# Edits to a nanobody against a Nocardia DUF4873 domain-containing protein

The target is a DUF4873 domain-containing protein from Nocardia.

Target sequence: MRQPDADYLGPAVVVLGDREFAVRVRLRGHRQPIDGIYRWYGRVDPDSALDAAAGNRKQRVELRTTEGAANAILGDRDFWGRLRLVGHSAPPYRISTADDLDARMTR

Starting nanobody, numbered sequentially along the chain: QWQLVESGGGLVQAGGSLRLSCTASGFTFSKYFFGWYRQTAGNEREWVAFITSSGSTVYADSVKGRFTISRDNAKNTVYLQMNSLKPEDTAVYYCATATIRGYRRERYWGQGTPVTVSS

Predicted starting complex, target first:
């Protein structure tokens, strides 16, 4: 049953306007060969408060985790009612490369 | 400057309870989200529970209904109340936070507090 190929599965904060929602997200991404841009997408586990706040429109949100933060578009519910997240460039999670261990880490 | 210190771990029998604490210093506690993670030898840290600055919470499936994360902004402390403990909960528990500025993993981890649940 588990899907082993998510790039991030875990907690996140969805920031919509001035409101915060703690959710669980499953995100995946890849670097497009043609333009070199990292694109990422995924789903939010069902959450009634976020669902109500999102309404029936795509929303610009910030998605934060302990690994990073990024802007995203929230919307497009699937059959199960899970909201979609779509983003590009720096994702809100670590990409497993040597670059992830850069000197910007604080002690 | 920034410090996170976990405490409250120990040895407990299955079915028992423990309350972990994480005290923060050197930053404005009320602006930050916090998470509890746990780690067994040879494995990556596993997320357990998460709380936003406004008090919204989310839990890993393996602990939902048994663990409760909370915060006391006046005491700069995050708690993890662990009930109905199982041997599978045996791990070193860490609290963590990160800046909201969006860069990669920070050093804002505590040193950990070990929890052992005996059968």
């Amino acid at each position: 049953m588990r899907q082993p190929d998510a790039d991030y599965l875990g907690p996140a904060v969805v920031v919509l306007g001035d409101r915060e929602f703690a959710v669980r997200v499953r995100l995946r991404g890849h670097r497009q060969p043609i333009d070199g841009i990292y694109r990422w997408y995924g789903r939010v586990d069902p959450d009634s408060a976020l669902d109500a706040a999102a309404g029936n429109r795509k929303q610009r949100v910030e998605l934060r985790t302990t690994e990073g933060a990024a802007n995203a578009i929230l919307g497009d519910r699937d059959f199960w009612g899970r909201l979609r997240l779509v983003g590009h460039s720096a994702p809100p999670y670590r990409i497993s490369t040597a670059d992830d261990l850069d000197a910007r880490m604080t002690r | 400057q920034w410090q996170l210190v976990e405490s409250g771990g120990g040895l407990v029998q299955a079915g028992g309870s423990l309350r972990l604490s994480c005290t923060a210093s050197g930053f404005t506690f009320s602006k930050y989200f916090f998470g509890w993670y746990r780690q067994t030898a040879g494995n990556e840290r596993e997320w357990v529970a998460f709380i936003t600055s406004s008090g919204s919470t989310v839990y890993a499936d393996s602990v939902k209904g048994r663990f409760t994360i909370s915060r006391d902004n006046a005491k700069n402390t995050v708690y993890l109340q662990m009930n109905s403990l199982k041997p599978e909960d045996t791990a070193v528990y860490y609290c963590a936070t990160a800046t909201i500025r969006g860069y990669r993993r920070e050093r804002y981890w505590g040193q950990g507090t070990p929890v052992t649940v005996s059968s």

All structures and binding effects described here are computed, and it would take experiments to confirm them.

## T52L

Binder T52, in CDR2, rests against target V13 and A22. With leucine in its place, the mutant is predicted to bind much more weakly than the starting design, which remains the current lead. No reliable binding pose emerges, possibly because leucine is too long for this space or lacks a useful hydroxyl.

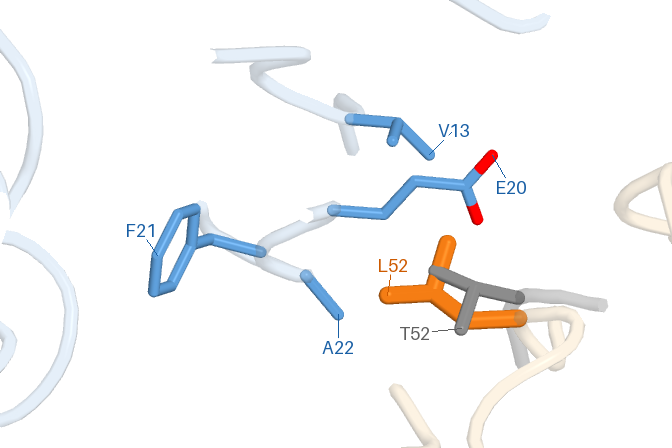
T52L beside target V13, E20 and A22, with the old side chain gray, the new one orange and target residues blue. Dashes in these pictures mark polar contacts in a single prediction; the description keeps to bonds found in a majority of the models.

## Y103S

Serine replaces binder Y103, a CDR3 residue with no consistent target contact. The result is a predicted loss, and the edit is dropped. The mutant's placement is uncertain, and the contacts do not explain the effect.

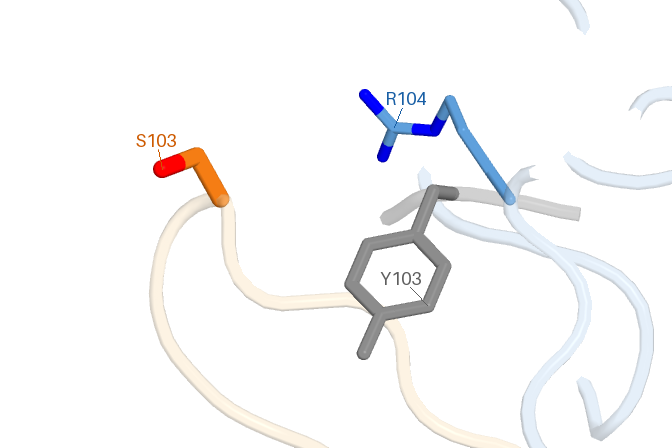
Y103S laid onto the earlier design's pose, with the target's R104.

## R107L

Binder R107, also in CDR3 and without a regular partner on the target, becomes leucine. This mutant is predicted to bind more tightly and becomes the current lead. L107 lies against target T66, suggesting that a nonpolar side chain suits the threonine's methyl group better than a flexible, charged one.

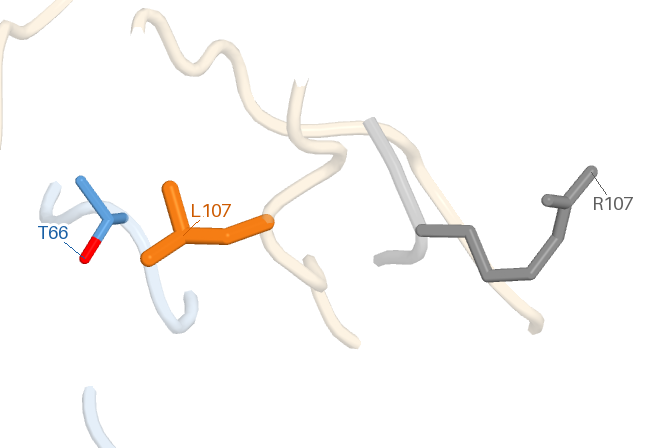
R107L and target T66, with the old binder laid onto the new pose.

## S53T

In the current lead, CDR2 residue S53 only grazes target E20. Changing it to threonine brings a large predicted loss, so serine stays. The mutant has no dependable pose. Since the hydroxyl survives, the added methyl group may crowd the turn or alter its shape.

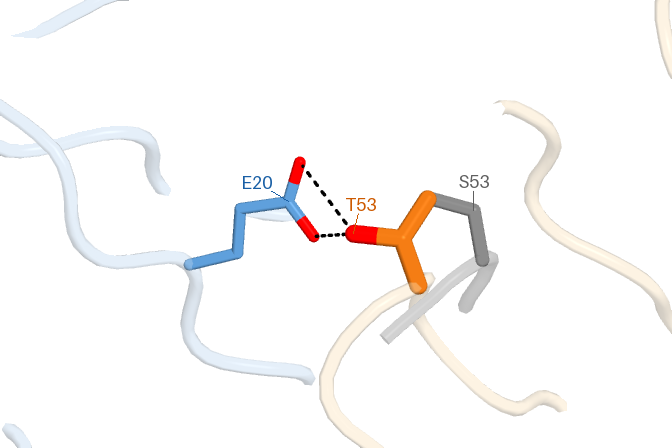
S53T beside target E20.

## R104Y

Tyrosine replaces binder R104, whose positive charge in CDR3 sits close to that of target R94. A predicted gain follows, and the edit joins R107L in the current lead. Y104 packs against R94, probably exchanging charge repulsion for a favorable contact between an aromatic ring and arginine.

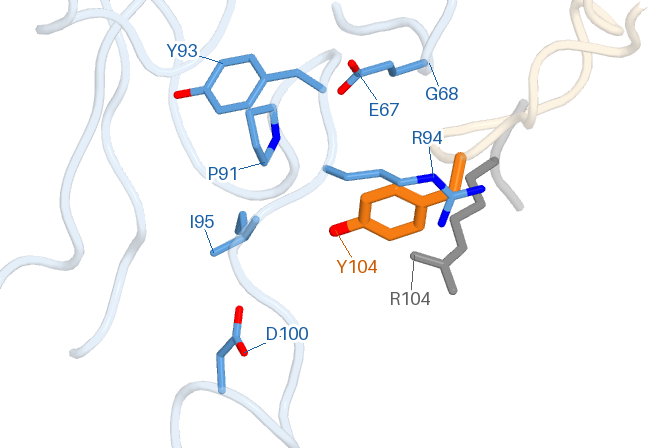
R104Y among target residues including E67, Y93, R94 and D100.

## T57L

Binder T57, in CDR2, makes marginal contact with target A22. The leucine mutant is predicted to bind far more weakly than the current lead and is set aside. It cannot be placed with confidence. So slight a contact explains little, although β-branched threonine may help keep the local strand extended.

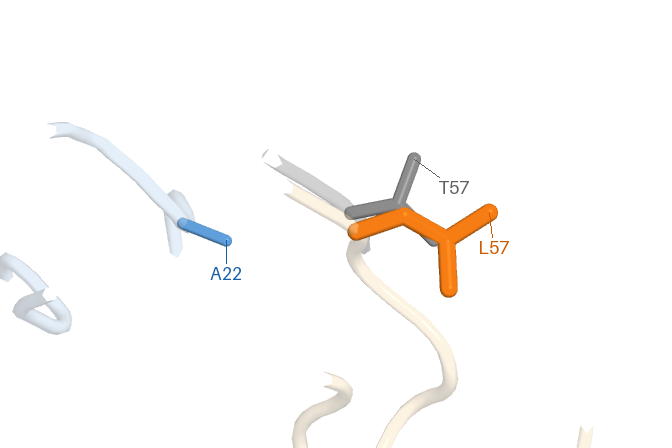
T57L beside target A22.

## T52W

This edit puts tryptophan at binder position 52, where threonine meets target V13 and A22. The predicted loss is large, and T52 is retained. As with leucine, no clear pose results, consistent with a site that prefers a small, hydroxyl-bearing residue to a larger hydrophobic one.

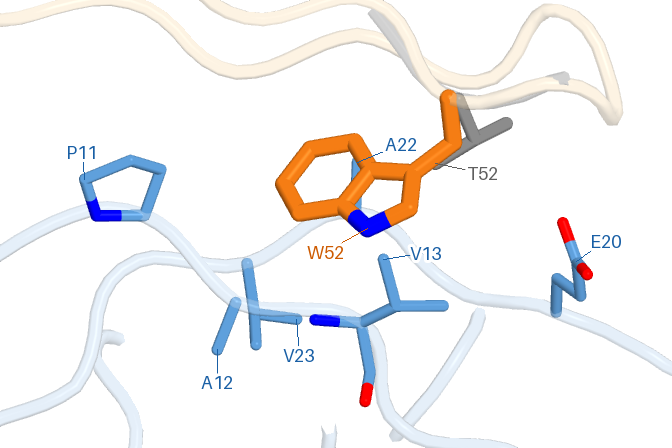
T52W laid onto the earlier design's pose, with target residues including V13, E20 and A22.

## F33I

The ring of binder F33, in CDR1, leans on target T66. Substituting isoleucine gives much weaker predicted binding, leaving the current lead unchanged. The mutant's position on the target is unresolved. Both residues are hydrophobic, so the ring's reach and flat shape probably matter.

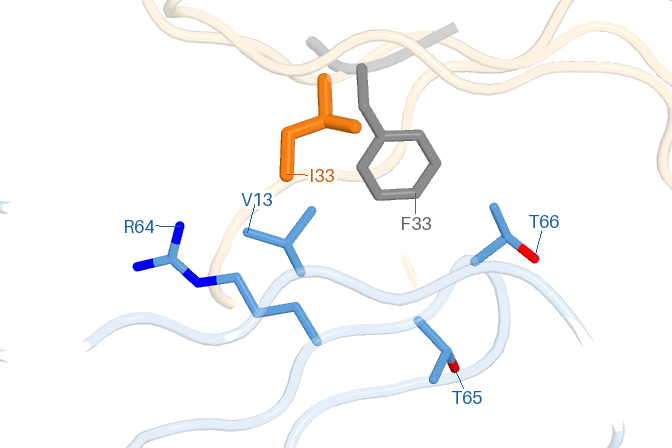
F33I with target V13, R64, T65 and T66.

## S56Y

Binder S56, in CDR2, hydrogen bonds to the backbone of target A22. Tyrosine here produces a large predicted loss and is not kept. No trustworthy pose is found. Tyrosine also has a hydroxyl, but presumably holds it too far out to make the same bond.

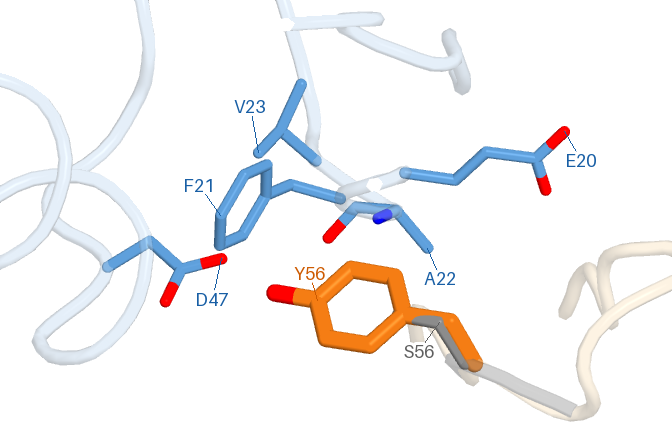
S56Y laid onto the earlier design's pose, with target E20 to V23 and D47.

## A98N

Asparagine replaces binder A98, a CDR3 residue that lightly brushes target T66. The mutant is predicted to bind much more weakly, so alanine stays.

N98 packs against T66 and hydrogen bonds to its backbone, while binder Y104 gains contact with target D100. However, binder F33 loses its packing on T66, and binder S54 its hydrogen bond to target E20. Accommodating the larger residue may shift the binder, sacrificing contacts worth more than those it adds.

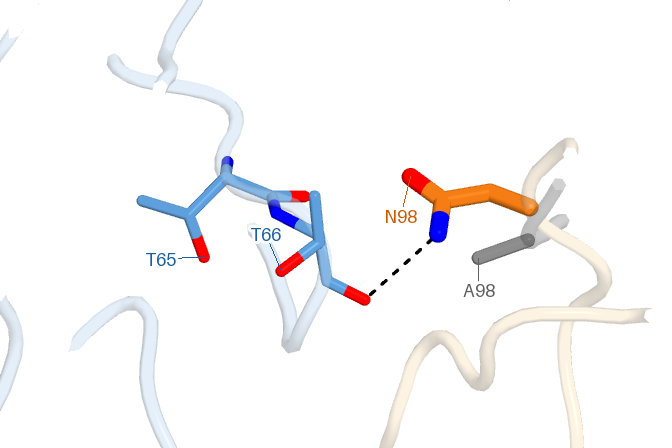
A98N beside target T65 and T66.

## S56H

Histidine takes the place of binder S56, the hydrogen-bond partner of the target's A22 backbone. Predicted binding is far weaker, and the edit is discarded. The pose is uncertain. Histidine can form hydrogen bonds, but its ring may not fit so near the target strand.

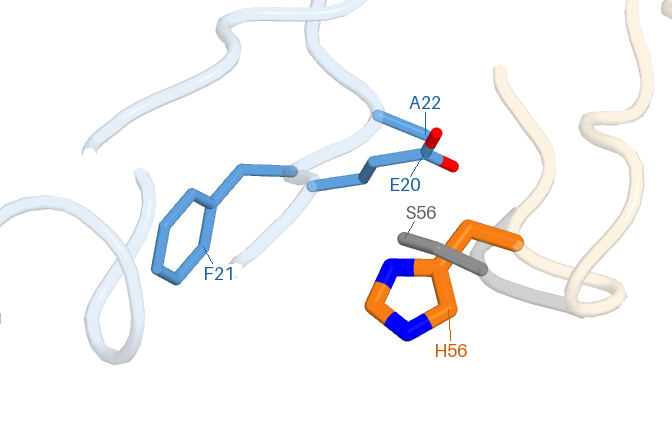
S56H with target E20, F21 and A22.

## S56V

Valine at binder position 56 replaces the serine bonded to target A22 with a compact, nonpolar residue. The outcome is a large predicted loss, and the current lead stands. No convincing pose appears, plausibly because valine's side chain adds branching and cannot hydrogen bond.

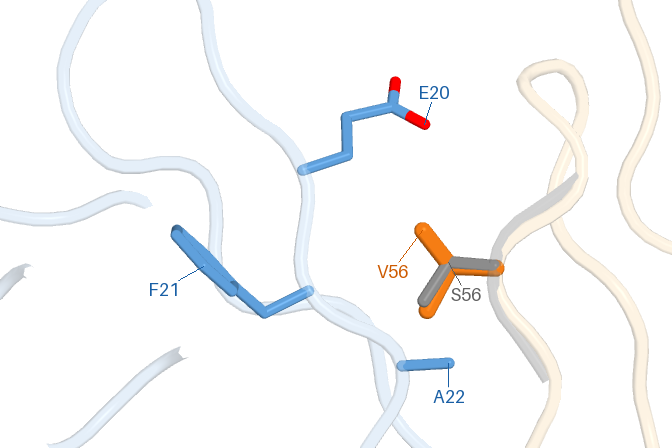
S56V laid onto the earlier design's pose, with target E20, F21 and A22.

## S56K

Long, positively charged lysine replaces binder S56 at its contact with the target's A22 backbone. This mutant is predicted to bind much more weakly and is not carried forward. It too lacks a well-defined pose. The shared result for tyrosine, histidine, valine and lysine suggests that this position needs both serine's small size and its hydroxyl.

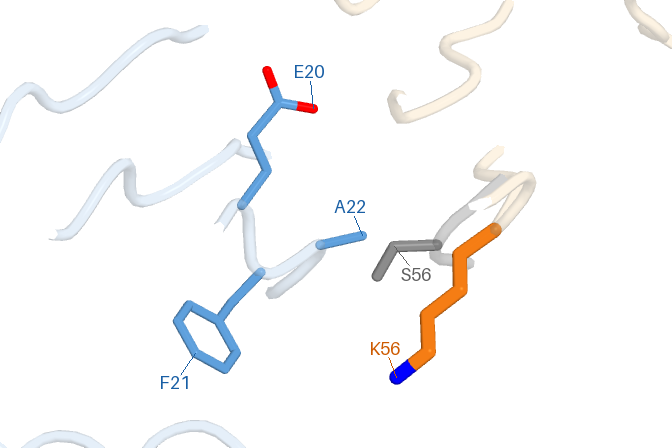
S56K with target E20, F21 and A22.

## Y103N

In the current lead, binder Y103 skims target E67, G68 and A69. Editing it to asparagine yields a predicted gain, and this mutant becomes the current lead.

The backbone of N103 hydrogen bonds to that of A69. Binder T52 also gains a hydrogen bond to target E20 and binder R105 settles against target R64, although binder Y104 no longer packs against target R94. Because the new bond at 103 joins main-chain atoms, asparagine probably acts through the shape of CDR3. Smaller size alone may not suffice, since serine gives a predicted loss here, albeit in the starting design.

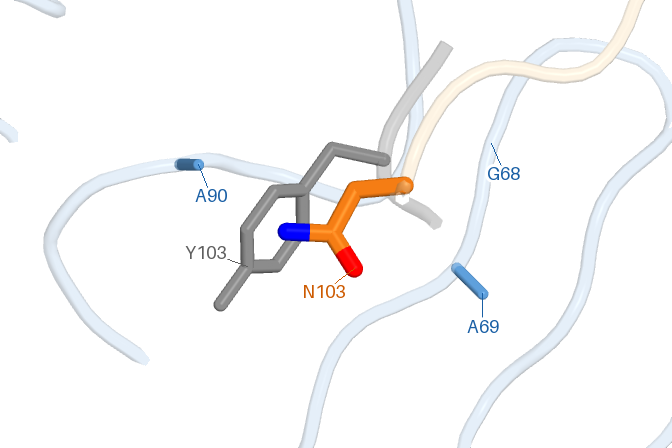
Y103N with target G68, A69 and A90.

## S54H

Binder S54, in CDR2, hydrogen bonds to target E20 through both its backbone and its side chain. With histidine, the nanobody is predicted to bind more weakly, so serine is retained. H54 packs against E20 and bonds to it through the side chain, but the backbone bond disappears, as does the bond from binder T52. The ring likely disturbs the close arrangement of donors around the carboxylate.

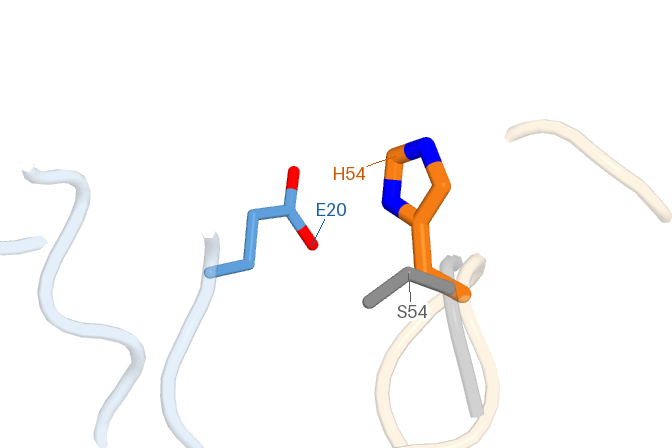
S54H beside target E20.

## L107S

Serine replaces binder L107, which lies against target T66. A large predicted loss results, and leucine stays. S107 hardly reaches T66, and the binder loses the contacts of T52, N103 and R105 with target E20, A69 and R64, respectively. New packing by binder F33, F50 and A98 on target V13, A12 and T66 apparently cannot compensate. Leucine's advantage over both arginine and serine suggests that nonpolar bulk here steadies CDR3 on the target.

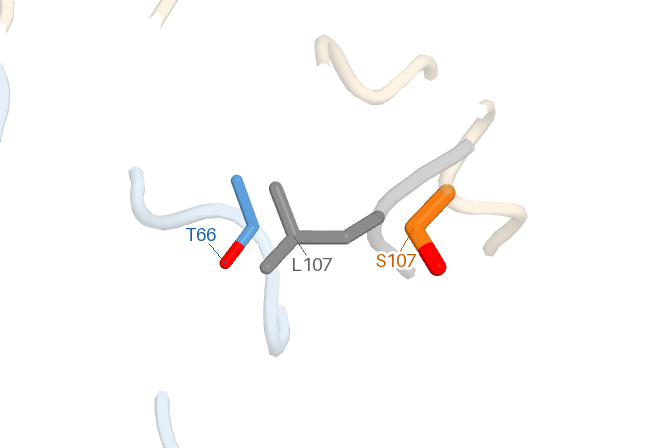
L107S and target T66, with the old binder laid onto the new pose.

## R107L, R104Y and Y103N together

The best design overall carries these three CDR3 edits. It is predicted to bind much more tightly than the starting nanobody, and its interface is modelled with confidence.

Final sequence: QWQLVESGGGLVQAGGSLRLSCTASGFTFSKYFFGWYRQTAGNEREWVAFITSSGSTVYADSVKGRFTISRDNAKNTVYLQMNSLKPEDTAVYYCATATIRGNYRELYWGQGTPVTVSS

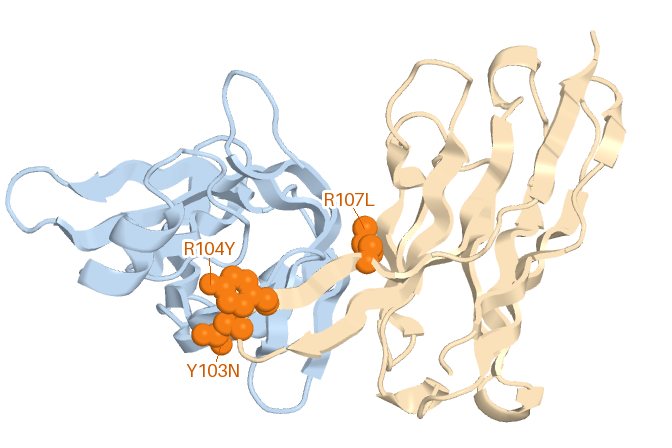
The final complex, with the target pale blue, the binder pale orange and side chains that differ from the start as orange spheres.

## What this target wants from a binder

Along the target strand from E20 to V23, the predictions favor small hydroxyl-bearing residues in CDR2. Binder T52, S53 and S54 hydrogen bond to E20, and S56 to the backbone of A22. Larger residues at any of these positions bring predicted losses, as does leucine at neighboring position 57. Binder W47, F50 and V58 add hydrophobic packing across target P11, V13 and A22 to R24, although no edit tests them.

Around target T66, the predictions favor an aromatic ring at binder position 33, leucine at 107 and a small alanine at 98. Elsewhere in CDR3, they favor asparagine at 103, in a loop where N103 and R105 pair with the target backbone at A69 and E67. Tyrosine is preferred to arginine at binder position 104, perhaps chiefly because it removes a positive charge near target R94, since its packing there does not persist.

The changes these predictions argue against are added bulk in CDR2, weakened nonpolar cover over target T66, and new contacts that come at the expense of the hydrogen bonds around target E20.